Substitutions in a nanobody against an Enterococcus homing endonuclease

The target is a LAGLIDADG homing endonuclease domain-containing protein from Enterococcus: MGLKLSEQERKIATILSTGVVYTIIIDSSVDCQDPSKQNKLHKLGVWKYFNGKKNKGTLTSTLSKNELLDKLEFIFGKNMISLKKSNGSPFQGLPI

The starting nanobody, numbered sequentially along its chain: EVQLVESGGGLVQAGGSLRLSCVASGINIRLSEMAWYRQPPGNERDWVATINPFFISYADSVKGRFTVSRDNAKNTLYLQMNSLEPEDTATYYCWDIFNDIWGQGTLVTVSS

Predicted starting complex, target first:
């Protein structure tokens, strides 16, 4: 990038270079597209995919699995989250 | 300070097209996570589309008719709306998701 990076751009670059990829499924009863939920979700890391019909996505995050689960359950409620580490690269999943 | 300014709304007949613009300042939209939402009269805001560096996703009701794009040189997010239906009548907002900054909105009215 030949341009001066913003604070958000630097944060995204750090997440992609140091983060772990997770697969996340959020209970289907939750409206994930609620803006208050979306703002909080996007502060957890950089989303690579999100399928709104299945409430399933892939997130690159610098949080540990336990930290990420705690934050997701705070947002959506206990027992609403299925979370596992993924074998994918932080950069995989960009449209080619 | 982050500011988002939407434009391009107006009155259009069903089947017509409009292109909305969202000019951003205070952020670089190239790597930002941005969304379009709309608020039909008397209703809550509904999600339309999300864009980030990895993907673009659309609500089922607009998929195939609406297209999100960016012009990084102009720091502008676009929403191209084709095959408009009266149900698309709403105030359209762009949103910087991370910073939680909304534009003021632009009204789209689709007449039958």
């Amino acid at each position: 990038m030949g341009l001066k990076l913003s604070e958000q751009e630097r944060k995204i670059a750090t997440i992609l270079s140091t983060g772990v990829v997770y697969t996340i499924i959020i209970d289907s009863s939750v409206d994930c597209q609620d803006p208050s939920k979306q703002n909080k979700l996007h502060k957890l890391g950089v989303w690579k995919y999100f399928n709104g019909k299945k409430n399933k996505g892939t997130l690159t995050s610098t949080l540990s699995k336990n930290e990420l689960l705690d934050k997701l359950e705070f947002i959506f409620g206990k027992n609403m989250i299925s979370l596992k580490k993924s074998n994918g690269s932080p950069f995989q999943g960009l449209p080619i | 300070e982050v500011q988002l300014v939407e434009s391009g709304g107006g009155l259009v007949q069903a089947g017509g097209s409009l292109r909305l613009s969202c000019v951003a300042s205070g952020i670089n939209i190239r790597l930002s996570e941005m969304a379009w939402y709309r608020q039909p009269p008397g209703n809550e805001r509904d999600w339309v589309a999300t864009i980030n560096p990895f993907f673009i996703s659309y609500a089922d009701s607009v998929k195939g008719r609406f297209t999100v794009s960016r012009d990084n040189a102009k720091n502008t997010l676009y929403l191209q709306m084709n095959s408009l239906e009266p149900e698309d009548t709403a105030t359209y907002y762009c949103w910087d998701i991370f910073n939680d900054i909304w534009g003021q909105g632009t009204l789209v009215t689709v007449s039958s």

Every structure and outcome here comes from computational prediction, and no binding was measured.

Step 1 makes Phe55Ser in the nanobody's CDR2 and Phe98Trp in CDR3, for a large predicted loss. In the template, the best design so far, Phe55 lies against target Trp47, Lys48 and Tyr49, while Phe98 rests on target Lys43 and hydrogen-bonds through its backbone to Asn39. One ring is removed and the other enlarged, but with no reliable pose for the variant, their effects cannot be separated.

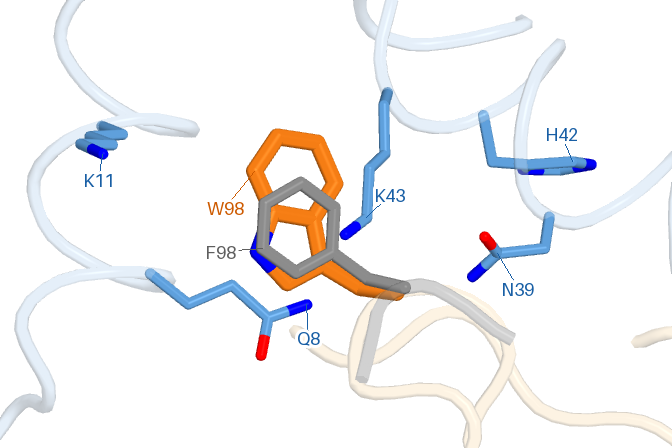
Phe98Trp near target Asn39 and Lys43, with the old side chain gray, the new one orange and target residues blue. Throughout, dashed lines are the polar contacts of just the one model drawn; the text goes by what most predictions agree on, which may be fewer bonds.

Step 2 pairs Arg30Thr in CDR1 with Asp96Glu in CDR3 and scores far below the template. Arg30 only grazes target Glu9, as Asp96 does target Gln8, and the variant cannot be placed with confidence. Losing a positive charge near a glutamate could matter, but such faint contacts do not explain the result.

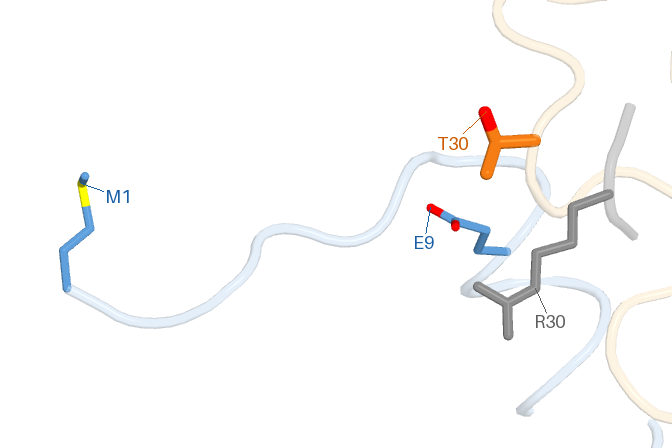
Arg30Thr near target Met1 and Glu9.

Step 3 combines Glu33Thr in CDR1 with Phe98Trp. It is predicted to bind better and becomes the template. Thr33 gives up the glutamate's hydrogen bond to target His42 but still rests against that residue. Trp98 keeps the contacts with target Asn39 and Lys43 and also reaches Gln8 and Lys11 on another helix. A broad indole suits the long aliphatic stems of such side chains, though the gain belongs to the pair.

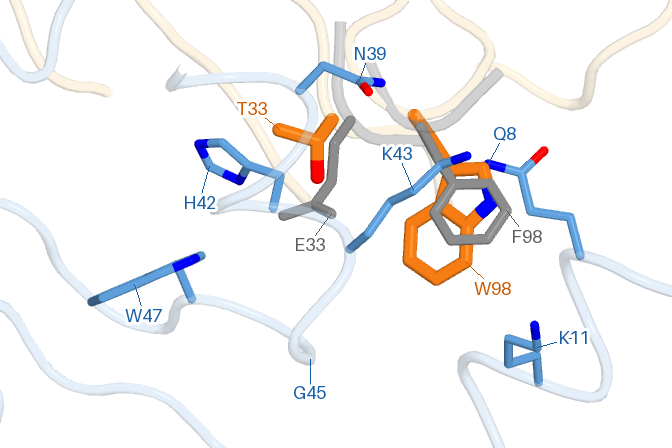
Phe98Trp and Glu33Thr with target Gln8, Lys11, Asn39, His42 and Lys43.

Step 4 tries Phe55Ser with Ile97Ser in CDR3, and the predicted loss is large. Phe55 covers the target from Trp47 to Phe50, and Ile97 sits against helical target residues Gln38, Asn39 and His42. Two serines strip nonpolar surface from separate loops at once, which may be why no convincing pose emerges.

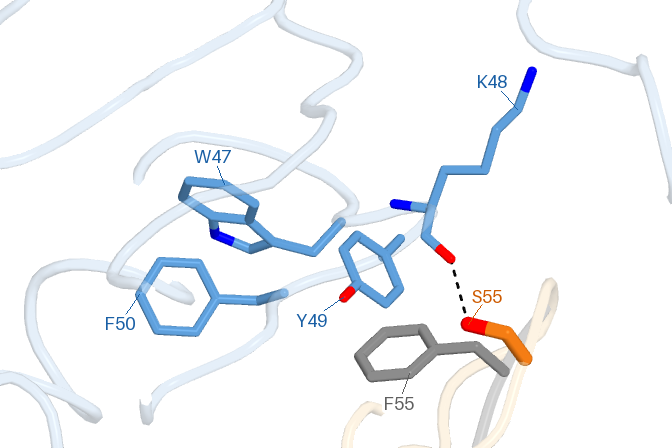
Phe55Ser beside target Trp47, Lys48, Tyr49 and Phe50.

Step 5, Phe54Leu in CDR2 with Ile97Ser, is predicted to bind far worse. Phe54 occupies a largely hydrophobic patch formed by target Leu16, Val46 and Lys48. Leucine preserves that character while serine abandons it at position 97, but the variant's placement is too uncertain to show what either does.

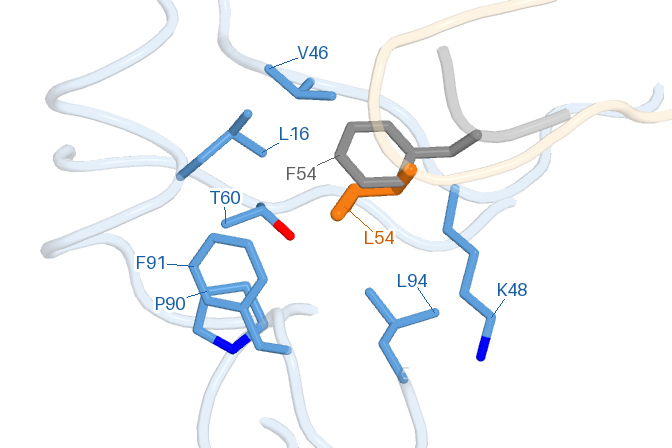
Phe54Leu among target Leu16, Val46, Lys48 and Phe91.

Step 6 makes Ile97Ser and Asp100Ser, both in CDR3, and scores far below the template, with no dependable pose. Asp100 only brushes target Asn39, so the visible cost is the isoleucine's fit against that helix. This template may need the bulk at position 97, although the lost charge could also count.

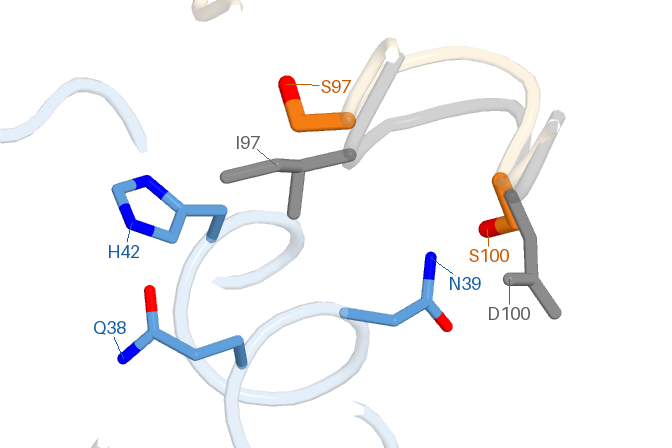
Ile97Ser and Asp100Ser, overlaid on the template's pose, near target Gln38, Asn39 and His42.

Step 7 joins Leu31Phe in CDR1 to Phe55Ser, giving a predicted loss. Leu31 lay against target Glu9, whereas the rigid phenylalanine only skims target Ile12. Ser55 exchanges the ring's broad coverage for a hydrogen bond to the backbone of target Lys48, and Phe54 picks up target Gly93. These additions apparently do not repay the lost packing.

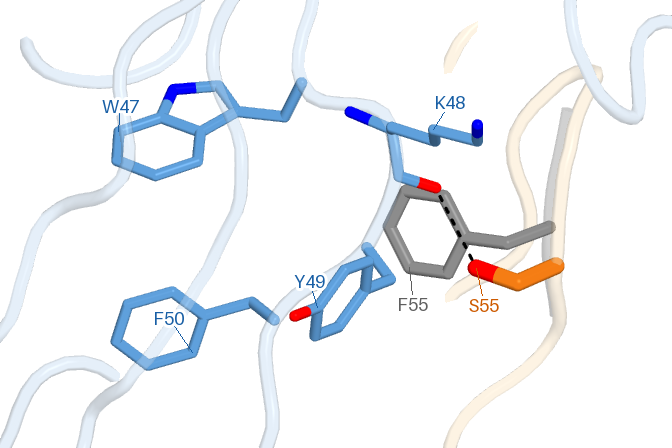
Phe55Ser alongside target residues Trp47 to Phe50.

Step 8 introduces Phe54Tyr and, in CDR3, Trp95Tyr. The prediction is a large loss. Tyr54 would bring a hydroxyl toward target Leu16 and Val46, whose side chains cannot hydrogen-bond to it, and Tyr95 shrinks the ring lying on target Pro35, Gln38 and Asn39. Without a trustworthy pose, either remains a possible cause.

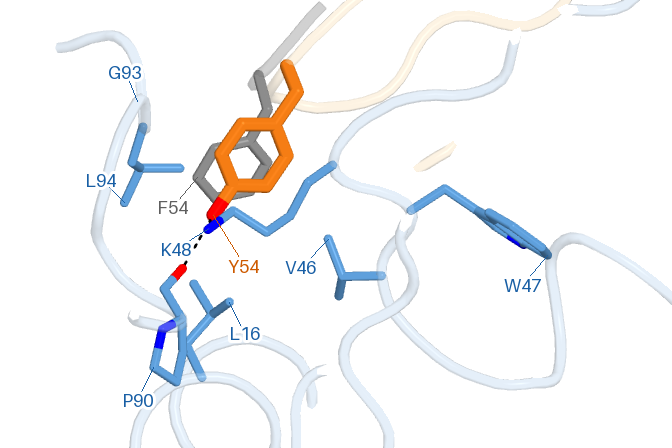
Tyrosine replacing Phe54 near target Leu16, Val46 and Lys48.

Step 9, Leu31Lys with Asp100Tyr, scores far below the template. Lysine might seem a natural partner for target Glu9, but no settled pose appears to support a salt bridge. Tyr100 meanwhile puts a large neutral ring where a small acid was only just touching target Asn39.

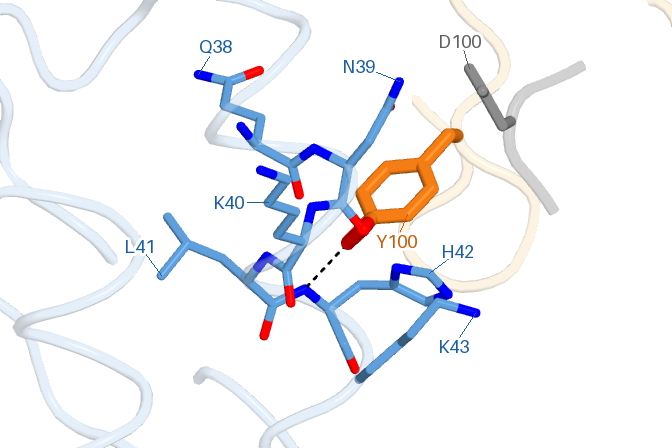
Asp100Tyr beside target Gln38, Asn39, His42 and Lys43.

Step 10 makes Phe55Ser and Ile97Ala and is predicted to bind far worse. Alanine is nonpolar but too short to match the isoleucine's reach across target Gln38, Asn39 and His42. As in step 4, both loops lose bulk together and the model finds no reliable arrangement.

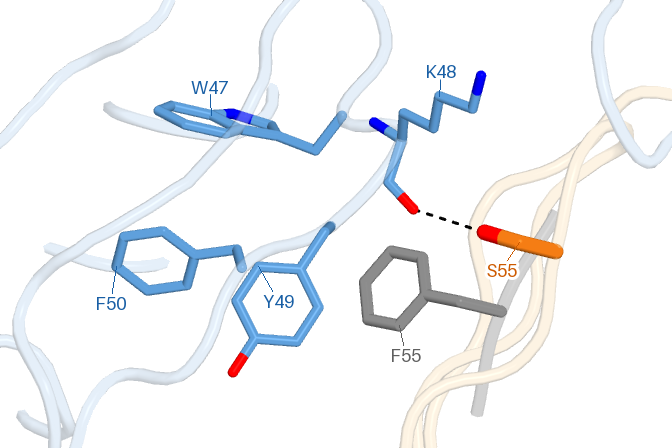
Phe55Ser next to target Trp47, Lys48 and Tyr49.

Step 11 combines the neighbors Phe54Leu and Phe55Ser for a predicted gain, and both enter the template. Leu54 retains target Leu16, Val46 and Lys48 and adds Pro90 and Phe91. Ser55 hydrogen-bonds to the backbone of target Trp47 and rests on Lys48, while the binder's Asn52 and Pro53 now meet target Val46 and Leu16, respectively. Each substitution had lost with other partners, so shedding both rings may be what lets CDR2 settle closer to the target strand.

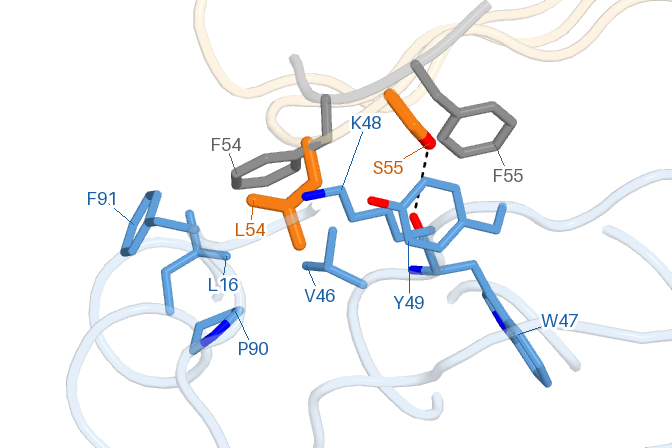
Phe54Leu and Phe55Ser with target Leu16, Val46, Trp47, Lys48, Pro90 and Phe91.

Step 12 tests Leu31Phe with Trp95His and scores below the template. Leu31 now fits against target Glu9 and Ile12, but phenylalanine keeps only a glancing contact with Ile12. His95 trades the indole's spread over target Pro35, Gln38 and Asn39 for a hydrogen bond to Asn39. Packing thins at both sites.

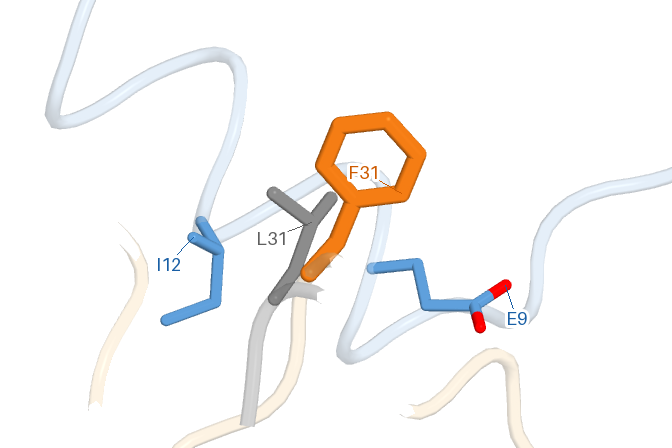
Leu31Phe near target Glu9 and Ile12.

Step 13, Ser55Lys with Ile97Leu, brings a large predicted loss and no credible pose. Lysine removes the hydroxyl suited to the backbone of target Trp47 and sets a positive charge near target Lys48. Leucine matches isoleucine in size but branches differently, which could alter the fit against target Asn39 and His42.

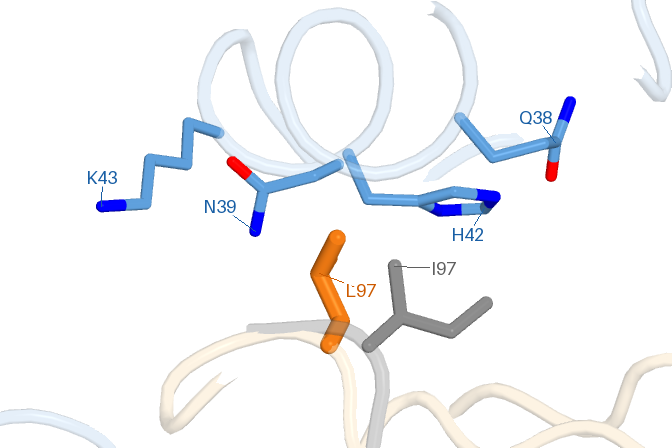
Ile97Leu, overlaid on the template's pose, near target Gln38, Asn39, His42 and Lys43.

Step 14 pairs Leu31Phe with Ser57Asn in CDR2 and is predicted to bind worse. Phe31 holds target Glu9 but loses Ile12. Asn57 forfeits the serine's hydrogen bond to the backbone of target Phe50 and merely grazes Tyr49 and Phe50, while Leu54 slips off target Pro90. Phe31 has now made less contact than leucine alongside three different partners, suggesting a poor shape for this helix.

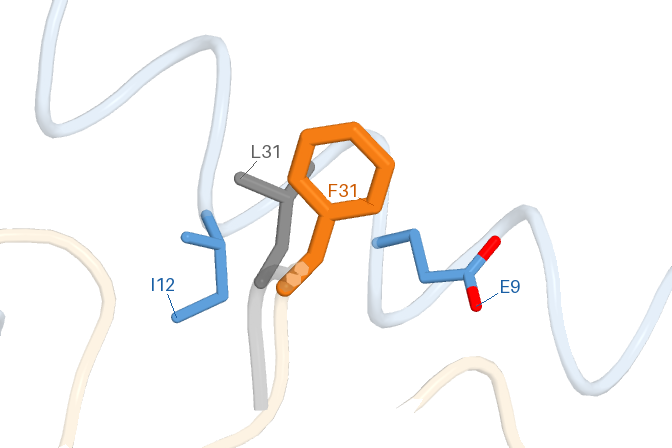
Leu31Phe beside target Glu9 and Ile12.

Step 15 makes Arg30Tyr and Leu54Phe, and the variant scores far below the template. Arg30 lightly touched target Leu5, and tyrosine finds no lasting partner. Phe54 keeps target Leu16 and Val46 but loses Lys48, Pro90 and Phe91. The binder's Asn52, Pro53 and Ser55 also lose packing, and Ser55 hydrogen-bonds to the target backbone at Lys48, as in step 7. This supports the idea that Ser55 works best beside leucine, though Tyr30 may share the cost.

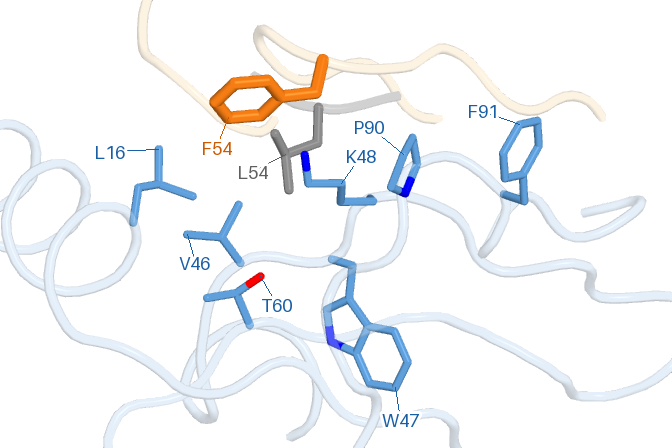
Leu54Phe among target Leu16, Val46, Lys48, Pro90 and Phe91.

Step 16 combines Trp95His and Ile97Ser. It scores above the template and replaces it. His95 only brushes target Gln38, while Ser97 keeps the backbone hydrogen bond to target Asn39 and the contact with His42. Asp100 now rests on target Asn39, and Ser57 swaps its hydrogen bond to target Phe50 for contact with Asn51. These contacts do not clearly explain the gain. Ser97 lost whenever Trp95 was present, so the two smaller residues may suit this polar helix jointly, although CDR2 has also changed since those steps.

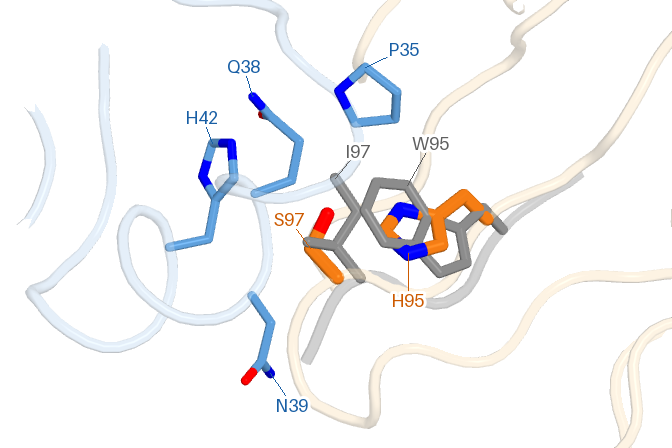
Ile97Ser and Trp95His with target Pro35, Gln38, Asn39 and His42.

Step 17 tries Ser32Gly in CDR1 with Ser97Phe, for a large predicted loss. Glycine drops a faint contact with target Gln8 and may loosen the loop. Phe97 covers target Gln38, Asn39 and His42, but the backbone hydrogen bond to Asn39 disappears. In the binder's framework, Tyr37 loses its hydrogen bond to the backbone of target Gln33, and Trp47 leaves target Gln33 and Asn51. The ring may gain local contact by displacing the rest of the nanobody.

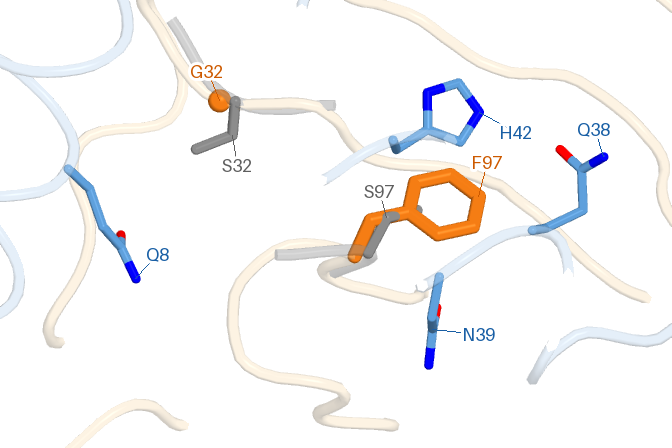
Ser97Phe and Ser32Gly with target Gln8, Gln38, Asn39 and His42.

Step 18, Ile29Val in CDR1 with Asp100Ser, is predicted to bind far worse. Position 29 has no consistent target contact in either form, and Ser100 only skims the target Asn39 that aspartate lay against. Leu31 also loses target Ile12, and the binder's Trp47 and Ser57 lose target Asn51. Such scattered effects suggest a shift in loop shape or docking angle.

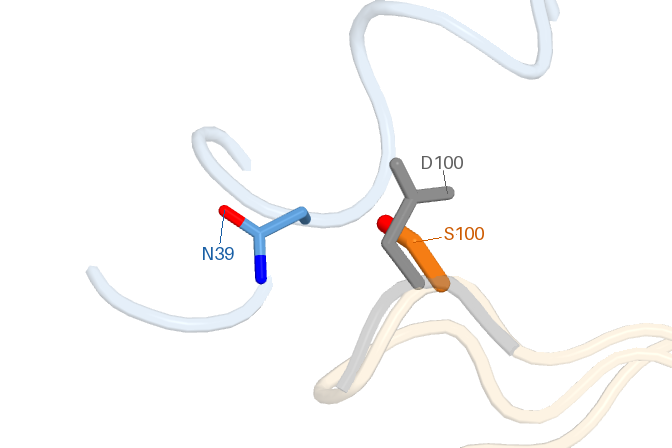
Asp100Ser near target Asn39.

Step 19 makes Leu54Lys and Ser97Asp and scores far below the template, with no reliable pose. Lysine puts a charge on the hydrophobic patch at target Leu16 and Val46, and aspartate adds another where a neutral serine met target Asn39 and His42. The cost of shedding water from either charge is a plausible cause.

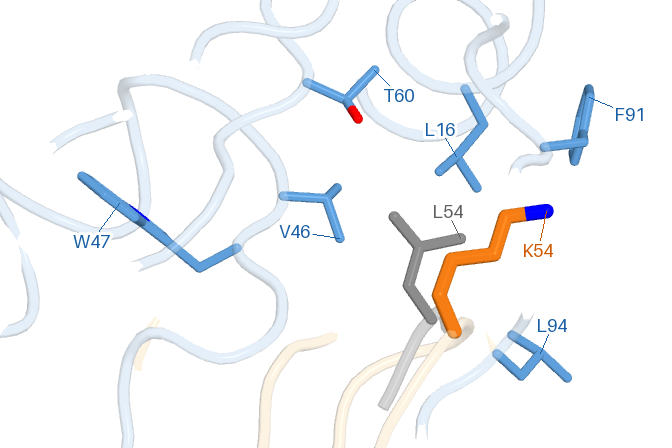
Leu54Lys, overlaid on the template's pose, near target Leu16, Val46 and Phe91.

The best design is the template from step 16, carrying Glu33Thr, Phe54Leu, Phe55Ser, Trp95His, Ile97Ser and Phe98Trp. It scores far above the starting nanobody, and its predicted interface is of moderate confidence.

Its sequence is: EVQLVESGGGLVQAGGSLRLSCVASGINIRLSTMAWYRQPPGNERDWVATINPLSISYADSVKGRFTVSRDNAKNTLYLQMNSLEPEDTATYYCHDSWNDIWGQGTLVTVSS

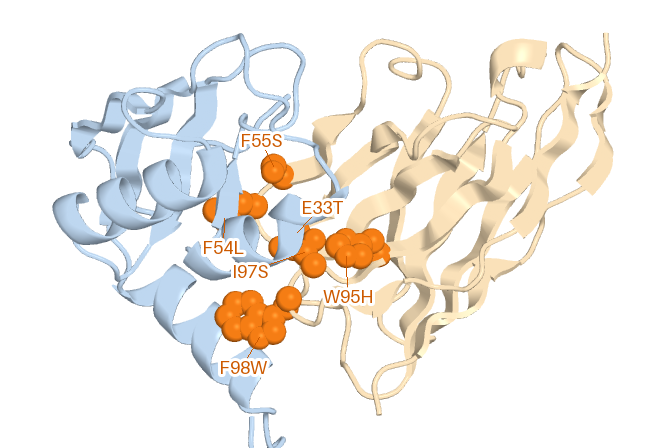
The whole final complex, with the target pale blue, the binder pale orange and side chains that differ from the start as orange spheres.

Against this target, the predictions favor a compact CDR2, with leucine at 54 on the hydrophobic target residues Leu16 and Val46, and serine at 55 bonded to the backbone of target Trp47. In CDR3 they favor tryptophan at 98, spanning target Gln8, Lys11, Ile12 and Lys43, with histidine at 95, serine at 97 and aspartate retained at 100. The backbones of residues 97 and 98 hydrogen-bond to target Asn39. In CDR1, the favored design has Arg30 in a salt bridge with target Glu9, Leu31 against Glu9 and Ile12, and Thr33 on His42. Framework residues Tyr37, Trp47 and Trp102 complete the interface around target Gln33, Pro35 and Asn51.

The predictions weigh against phenylalanine at 31, lysine at 31, 54 or 55, a ring or an acid at 97, and replacing Arg30 or Asp100. Every step changed two residues, so none of these preferences is isolated. Positions 54 and 55, and likewise 95 and 97, are best treated as pairs, since their substitutions scored higher together and lower with every other partner tried.